# Reading a minibinder interface on MutT4

An arginine reaching from a helix toward the binder's opening loop is the landmark of this site on the putative mutator protein MutT4 from Thermaceae. The binder has 65 residues, with three helices following that loop. All structures and binding effects described here are computed, and none is measured in a laboratory.

Target sequence: MRYSVGTHRRRPKRGIRRNAAPQSRRRVTSAGGVVLRERSGGRGLEVLLIAIKDGRVWSLPKGQVEPGERYPQTAVREVWEETGIRAKVLAPLGSIRYHFTVRDDGVQTTVTKEVHHFLMGYVAGLPRPQKEEVDGVDWVPVREALRRLAHQNERNAVLRALACWEALAPSGAKPK

Starting binder: EEEEIDNDFDNMTDEQFEEIMKELKKLFKKMLKKFKKNIEKLFNSPEFQKDWRKFQKKVKKILKQ

The predicted pose of the binder on its target:
């Protein structure tokens, strides 16, 4: 008779044994933003985007909050670190939260990821990748940014940024 | 990469973009009046969340045209 049957049940199973396998939880908080600038001659707005995953995925710049940072400080720092662009925070755009599970060495970890987005204005600098995982940095016209961004939550952040930008300068004047 | 694949905006025309922007401006004009331009309070409000969902439905409808 095989007595090791109990050992084979160490992996978690829904609805049978809730404490069978090791599980952990991890929370990651990031901040970043929609950096906007106006094209010369009033020809519309551009959004600062980064390319990741060998240039296959376009995304908003963002990164993890460091100890002692407020979320707007994180957004400014991460935009600079990833893109070489200096930007200033103009308004909050809300946050998103999502969950995913990773399995590593038989341990399931549930990761809760929270991202705080900010509307940001261009201040200075030329776009260039400044981190290993960043494959490219471009100013992209807003219409094209909505097509190019891989994730719905980031497309939604761009839309909120556009609305706020309009509201902060209702007479056509923009923070510059 | 196990992220989002589907993008409703892939084939968006200039006319659809302008229509979306028109609806977005209407939403924010309404909300900013209600919250006296307090953007932080606006985004955290249940009223905004509800109207944002309605706006997103309008966007999908516009993009299907």
């Amino acid at each position: 008779m095989r007595y090791s049957v109990g050992t084979h049940r160490r992996r978690p199973k829904r609805g049978i044994r809730r404490n069978a396998a090791p599980q952990s939880r991890r929370r990651v908080t990031s901040a970043g933003g929609v950096v906007l600038r106006e094209r010369s001659g009033g020809r519309g707005l551009e959004v600062l985007l980064i390319a990741i995953k060998d240039g296959r995925v376009w995304s908003l710049p963002k990164g993890q909050v460091e100890p002692g940072e407020r979320y707007p400080q994180t957004a400014v720092r991460e935009v600079w670190e990833e893109t070489g662009i200096r930007a200033k925070v103009l308004a909050p755009l809300g946050s998103i939260r999502y969950h995913f599970t990773v399995r590593d060495d038989g341990v399931q970890t549930t990761v809760t990821k929270e991202v705080h987005h900010f509307l940001m204005g261009y201040v200075a600098g030329l776009p260039r990748p400044q981190k290993e995982e960043v494959d490219g940095v471009d100013w992209v016209p807003v219409r094209e940014a909505l097509r190019r961004l891989a994730h719905q939550n980031e497309r939604n952040a761009v839309l909120r940024a556009l609305a706020c930008w309009e509201a902060l300068a209702p007479s056509g004047a923009k923070p510059k | 990469e196990e992220e989002e694949i589907d993008n409703d905006f892939d084939n968006m025309t200039d006319e659809q973009f302008e229509e979306i922007m028109k609806e977005l401006k209407k939403l924010f004009k309404k909300m900013l009046k209600k919250f006296k331009k307090n953007i932080e309070k606006l985004f955290n409000s249940p009223e905004f969340q509800k109207d944002w969902r309605k706006f997103q439905k309008k966007v999908k409808k516009i993009l299907k045209q």

That arginine is the target's Arg155. Residues numbered above 65 always belong to the target, and the lower numbers used here belong to the binder. Each round tests a mutation on the incumbent, the best design so far.

## Helices 1 and 2 and the tip of the loop

Problem 1. Should I expect F43Y, in helix 2, to leave binding intact or change it?

Solution. Change it, for the worse, in the prediction. Phe43 lies against the target's Pro92, Leu93, Arg160 and Cys164, whereas tyrosine keeps only Leu93 and Arg160. The added hydroxyl probably suits this largely nonpolar patch poorly. Phe43 stays.

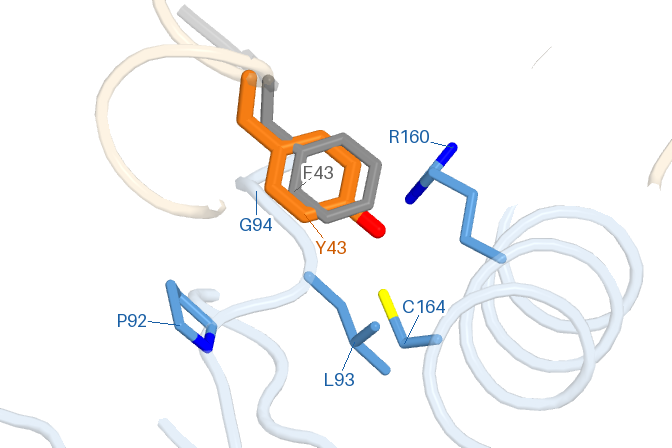
F43Y beside Pro92, Leu93, Arg160 and Cys164, with the old side chain gray, the new one orange and target residues blue. These views use one predicted model apiece and draw its polar contacts as dashes; the text follows the consensus of the predictions, so the two can differ.

Problem 2. Before I order F17A, in helix 1, does it hurt binding?

Solution. Yes, predicted binding suffers badly. Phe17 covers the target's Val142, Arg143 and Leu146, but alanine reaches only Arg143. Losing the ring's bulk likely leaves this patch underfilled, and the mutation is dropped.

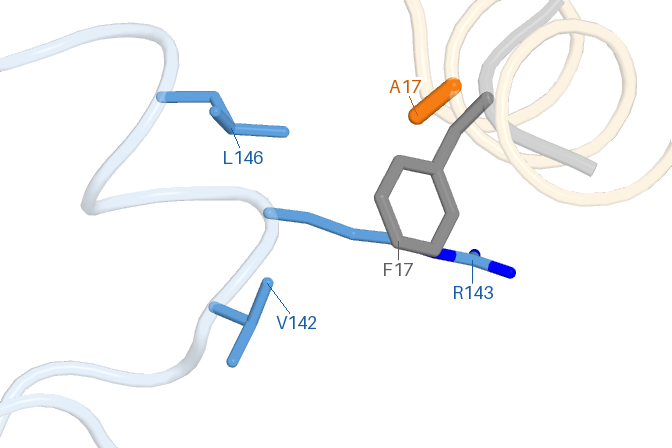
F17A with the target's Val142, Arg143 and Leu146.

Problem 3. Does binding get worse or better with E3K, near the loop's tip?

Solution. Most likely neither, by the prediction. Glu3 rests on the target's His151, while lysine finds no lasting partner. Tolerance of a charge reversal suggests that this position contributes little. The incumbent stands.

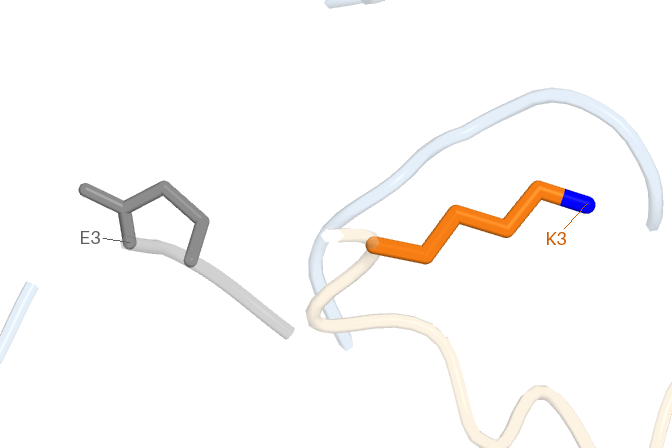
E3K, with the old binder overlaid on the new pose and no target residue near enough to draw.

Problem 4. Should I expect L24M, in helix 1, to alter binding?

Solution. Yes, it is predicted to be far worse. Methionine keeps leucine's contacts with the target's Leu159 and Ala163 and adds Leu162. However, the binder's Asn7 loses its hydrogen bond to Leu146, and Phe48 leaves Arg160. The longer chain may unsettle a fit that suits branched leucine, so Leu24 stays.

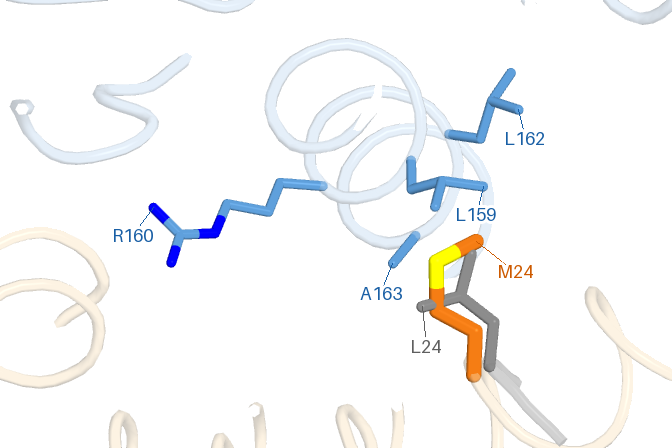
L24M among the target's Leu159, Leu162 and Ala163.

Problem 5. Would L24E hurt binding?

Solution. Yes, severely, according to the prediction. Leucine sits on the target's Leu159 and Ala163, but the glutamate variant cannot be placed reliably. Burying a charge against those nonpolar residues is a plausible cause. It is discarded.

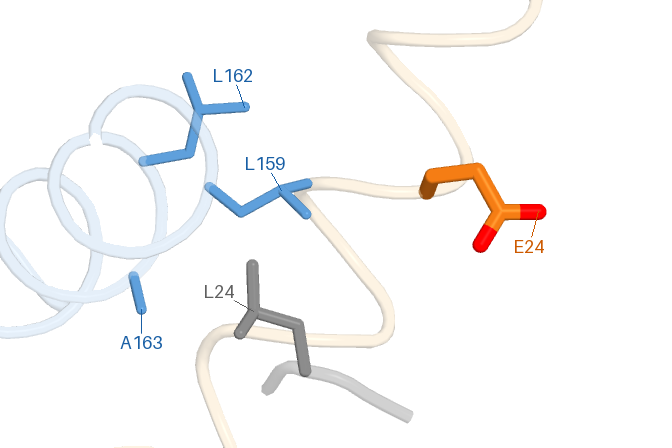
L24E overlaid on the earlier pose, near Leu159, Leu162 and Ala163.

## The loop and the start of helix 1

Problem 6. Can you tell me whether binding gets worse or better with M12Q, in the loop?

Solution. Much worse, as modelled. Met12 touches the target's Arg143 and Leu146, and its backbone hydrogen-bonds to Arg143 and Arg147. Glutamine adds a hydrogen bond to Arg143's backbone but gives up Leu146 and the bond to Arg147. Methionine's slim, nonpolar chain seems the better fit and is retained.

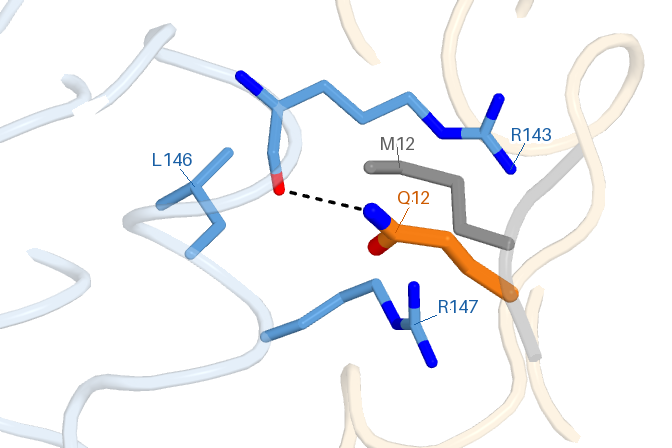
M12Q beside the target's Arg143, Leu146 and Arg147.

Problem 7. Should I expect F17D to leave binding intact?

Solution. No, the predicted loss is large. The ring's contacts with the target's Val142, Arg143 and Leu146 give way to an uncertain pose. Aspartate could in principle pair with arginine, but it probably lacks the nonpolar bulk needed here. Phe17 remains.

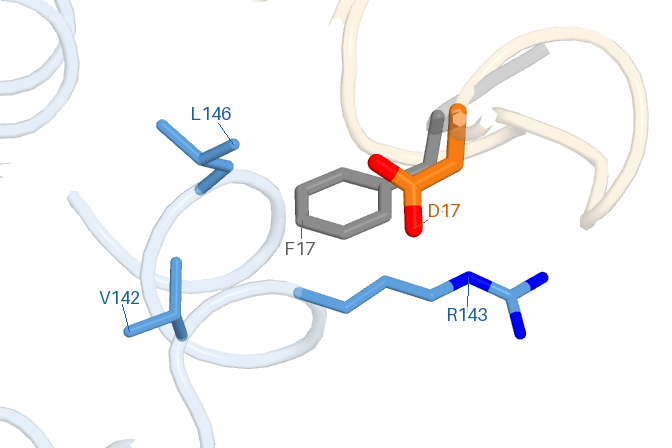
F17D overlaid on the earlier pose, near Val142, Arg143 and Leu146.

Problem 8. Before N7V goes on the order sheet, does this loop mutation hurt binding?

Solution. No, it is predicted to help, and it joins the incumbent. Asn7 hydrogen-bonds to the target's Arg155 and the backbone of Leu146 and Arg147. Val7 instead bonds to Gln152 through its own backbone. Elsewhere in the binder, Asp6 gains a salt bridge with Arg155, Lys25 gains one with Glu166, and Phe9 reaches Arg147. The benefit may come from the loop settling differently.

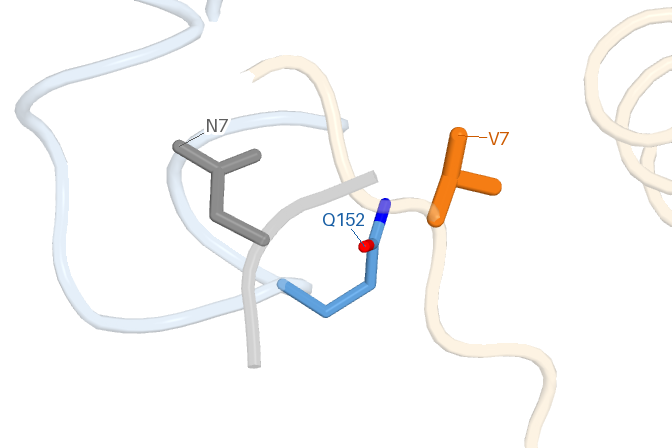
N7V near the target's Gln152, with the old binder overlaid on the new pose.

Problem 9. Is binding worse or better with F9L, also in the loop?

Solution. Far worse, by the prediction. Phe9 spans the target's Leu146, Arg147 and Arg155, while leucine retains only Leu146. A flat ring can lie along arginine side chains, which leucine probably cannot match. New hydrogen bonds elsewhere in the loop do not compensate, and Phe9 is kept.

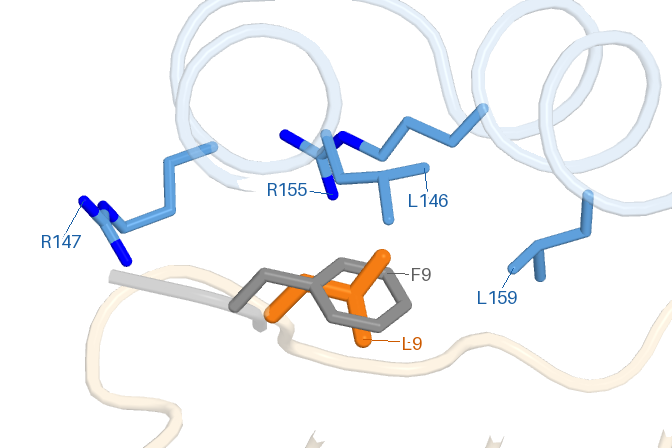
F9L with the target's Leu146, Arg147, Arg155 and Leu159.

Problem 10. Should I expect D6A to leave binding intact or change it?

Solution. Leave it about intact, as computed. Asp6 forms a salt bridge with the target's Arg155, whereas alanine merely grazes Gln152. The bridge seems dispensable, perhaps because water competes for both charges. The incumbent is unchanged.

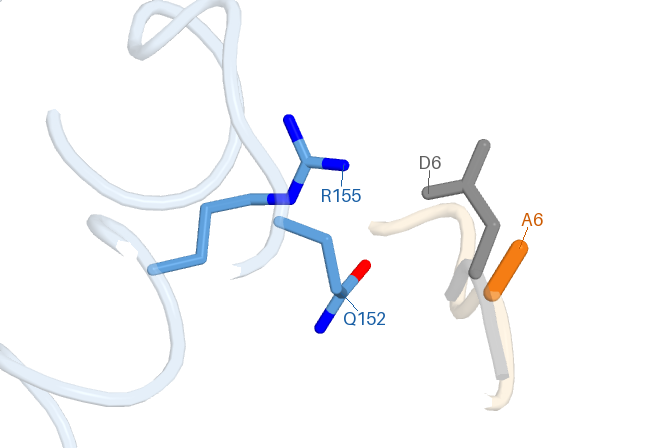
D6A near the target's Gln152 and Arg155.

Problem 11. Before I order F17Y, does it hurt binding?

Solution. No, it is predicted to be essentially neutral, and Phe17 stays. Tyrosine keeps the target's Arg143 but loses Val142 and Leu146. Alanine does the same at great predicted cost, so these contacts cannot explain the difference. Preserving aromatic bulk may be what counts.

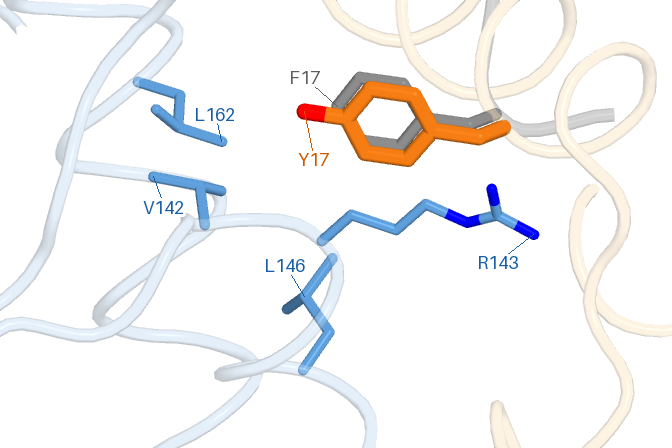
F17Y among the target's Val142, Arg143, Leu146 and Leu162.

Problem 12. Does binding get worse or better with M12E?

Solution. Worse, in the prediction. In the incumbent, Met12's backbone hydrogen-bonds to the target's Arg147. Glutamate trades this for a backbone bond to Arg143 and salt bridges with both arginines. Yet the binder's Phe9 leaves Arg155 and Met21 leaves Leu162, suggesting that charge pairing comes at the expense of packing. Met12 remains.

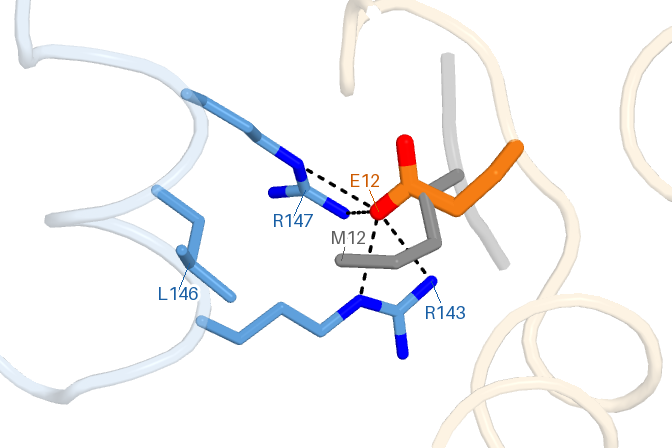
M12E beside the target's Arg143, Leu146 and Arg147.

## Helix 2 and the end of the loop

Problem 13. With Val7 in place, should I expect F43Y to change binding?

Solution. Yes, again for the worse, as modelled. Tyrosine keeps the target's Pro92, Leu93 and Arg160, adds Gly94 and hydrogen-bonds to Pro92's backbone. Both it and the binder's Phe28 lose Cys164. Each tyrosine variant gives up that cysteine, hinting that the hydroxyl displaces the ring. Phenylalanine is retained.

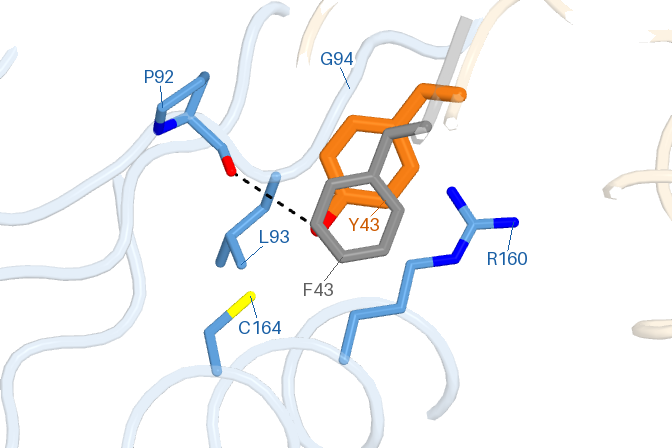
F43Y with the target's Pro92, Leu93, Gly94, Arg160 and Cys164.

Problem 14. Would M12W hurt binding?

Solution. Yes, predicted binding falls sharply. Tryptophan touches the target's Arg143 and Leu146, and the backbone hydrogen bond switches from Arg147 to Arg143. The binder's Val7 loses Gln152, and Phe17 loses Leu146. The large ring probably crowds its neighbors, so nonpolar character alone seems insufficient. It is set aside.

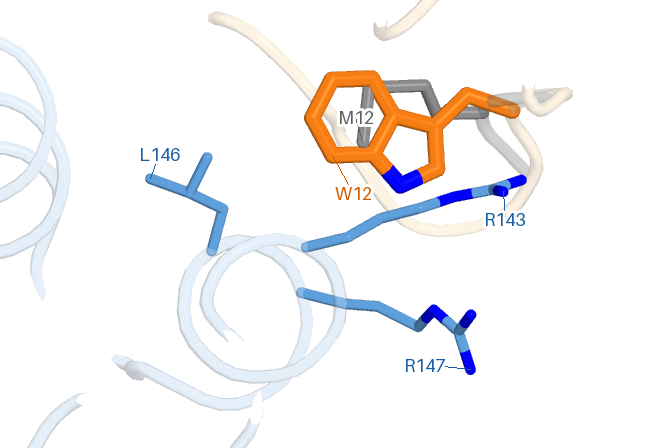
M12W beside the target's Arg143, Leu146 and Arg147.

Problem 15. Can you tell me which way binding moves with I39V, in helix 2?

Solution. It is predicted to weaken. Ile39 rests on the target's Cys164 and Leu168, while valine only brushes Pro92 and Cys164. Being a carbon shorter, it likely cannot fill the same space. Ile39 stays.

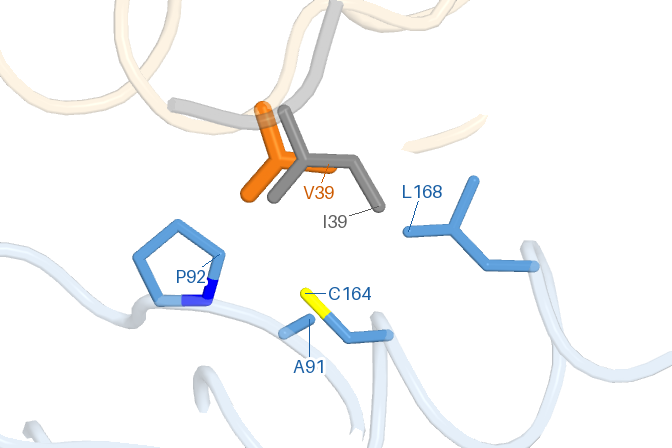
I39V near the target's Ala91, Pro92, Cys164 and Leu168.

## Helices 1 and 3

Problem 16. Should I expect K25R, in helix 1, to leave binding intact or change it?

Solution. Change it, for the better, in the prediction, and it is carried forward. Lysine and arginine both lie against the target's Glu166 and form a salt bridge with it, so the contacts do not explain the gain. Arginine's broad charged group may meet the carboxylate more favorably.

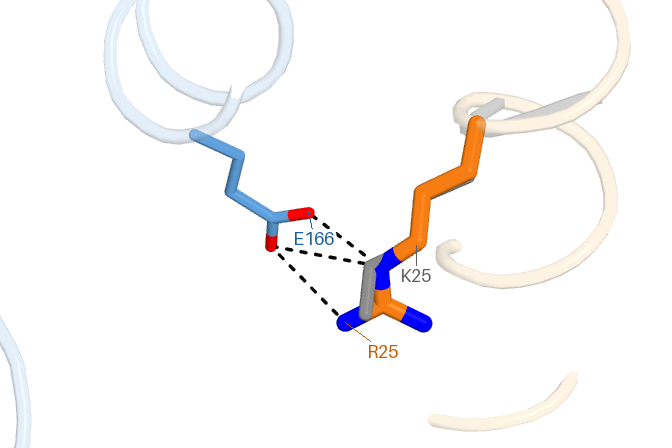
K25R facing the target's Glu166.

Problem 17. Before I order W52F, in helix 3, does it hurt binding?

Solution. No, the computed effect is about neutral. Trp52 touches the target's Asn156, Leu159 and Arg160, and phenylalanine keeps all but Arg160. A smaller ring appears sufficient, but without a gain the incumbent stands.

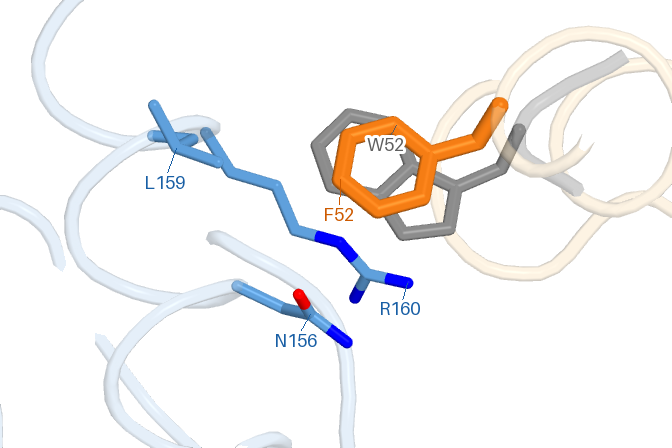
W52F against the target's Asn156, Leu159 and Arg160.

Problem 18. Is binding worse or better with L24A?

Solution. Much worse, by the prediction, so Leu24 stays. Alanine loses the target's Leu159 and scarcely reaches Ala163, while the binder's Arg25 loses its salt bridge with Glu166. Together with methionine and glutamate, this suggests a need for leucine's size and shape as well as its nonpolar character.

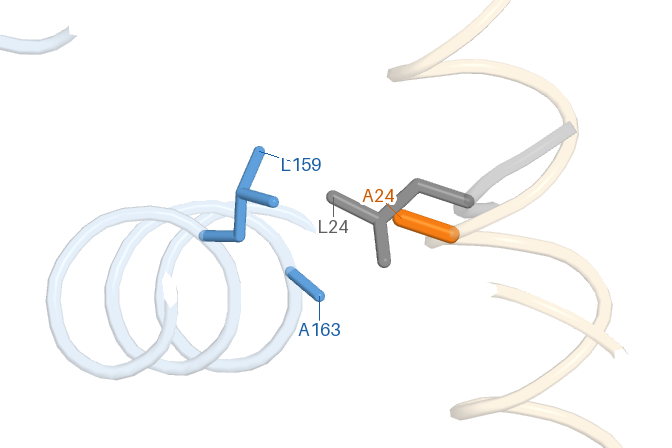
L24A near the target's Leu159 and Ala163.

## The whole interface

The best design carries N7V and K25R. It is predicted to bind far better than the start, with a confidently modelled interface.

Final binder: EEEEIDVDFDNMTDEQFEEIMKELRKLFKKMLKKFKKNIEKLFNSPEFQKDWRKFQKKVKKILKQ

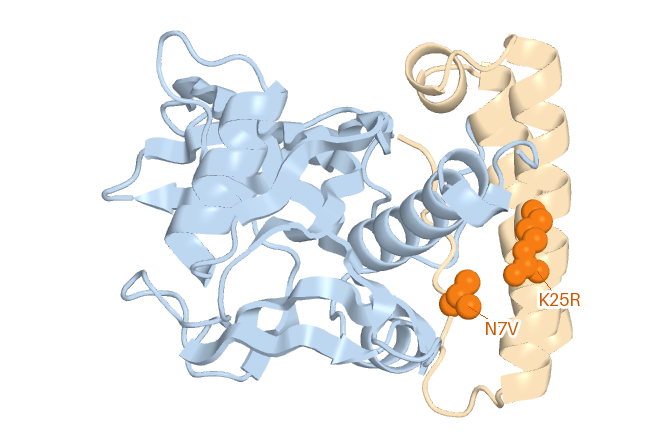
The final complex, with the target pale blue, the binder pale orange and side chains that differ from the start as orange spheres.

The predictions favor closely fitted nonpolar side chains at the heart of this interface. On the binder, that means Phe9 across the target's Leu146, Arg147 and Arg155, Met12 beside Arg143, and phenylalanine or tyrosine at position 17. It also means Leu24 on Leu159 and Ala163, with Ile39 and Phe43 around Cys164.

They prefer valine to asparagine at binder position 7, and arginine to lysine at position 25, opposite the target's Glu166. Positions 3 and 6 look tolerant, and position 52 accepts either ring tested.

They disfavor shrinking the side chain at 9, 17, 24 or 39, putting an acid at 17 or 24, and adding a hydroxyl at 43. Polar or bulky replacements at 12 and methionine at 24 also fare poorly. Extra hydrogen bonds or salt bridges bring no predicted benefit here when they come with lost nonpolar packing.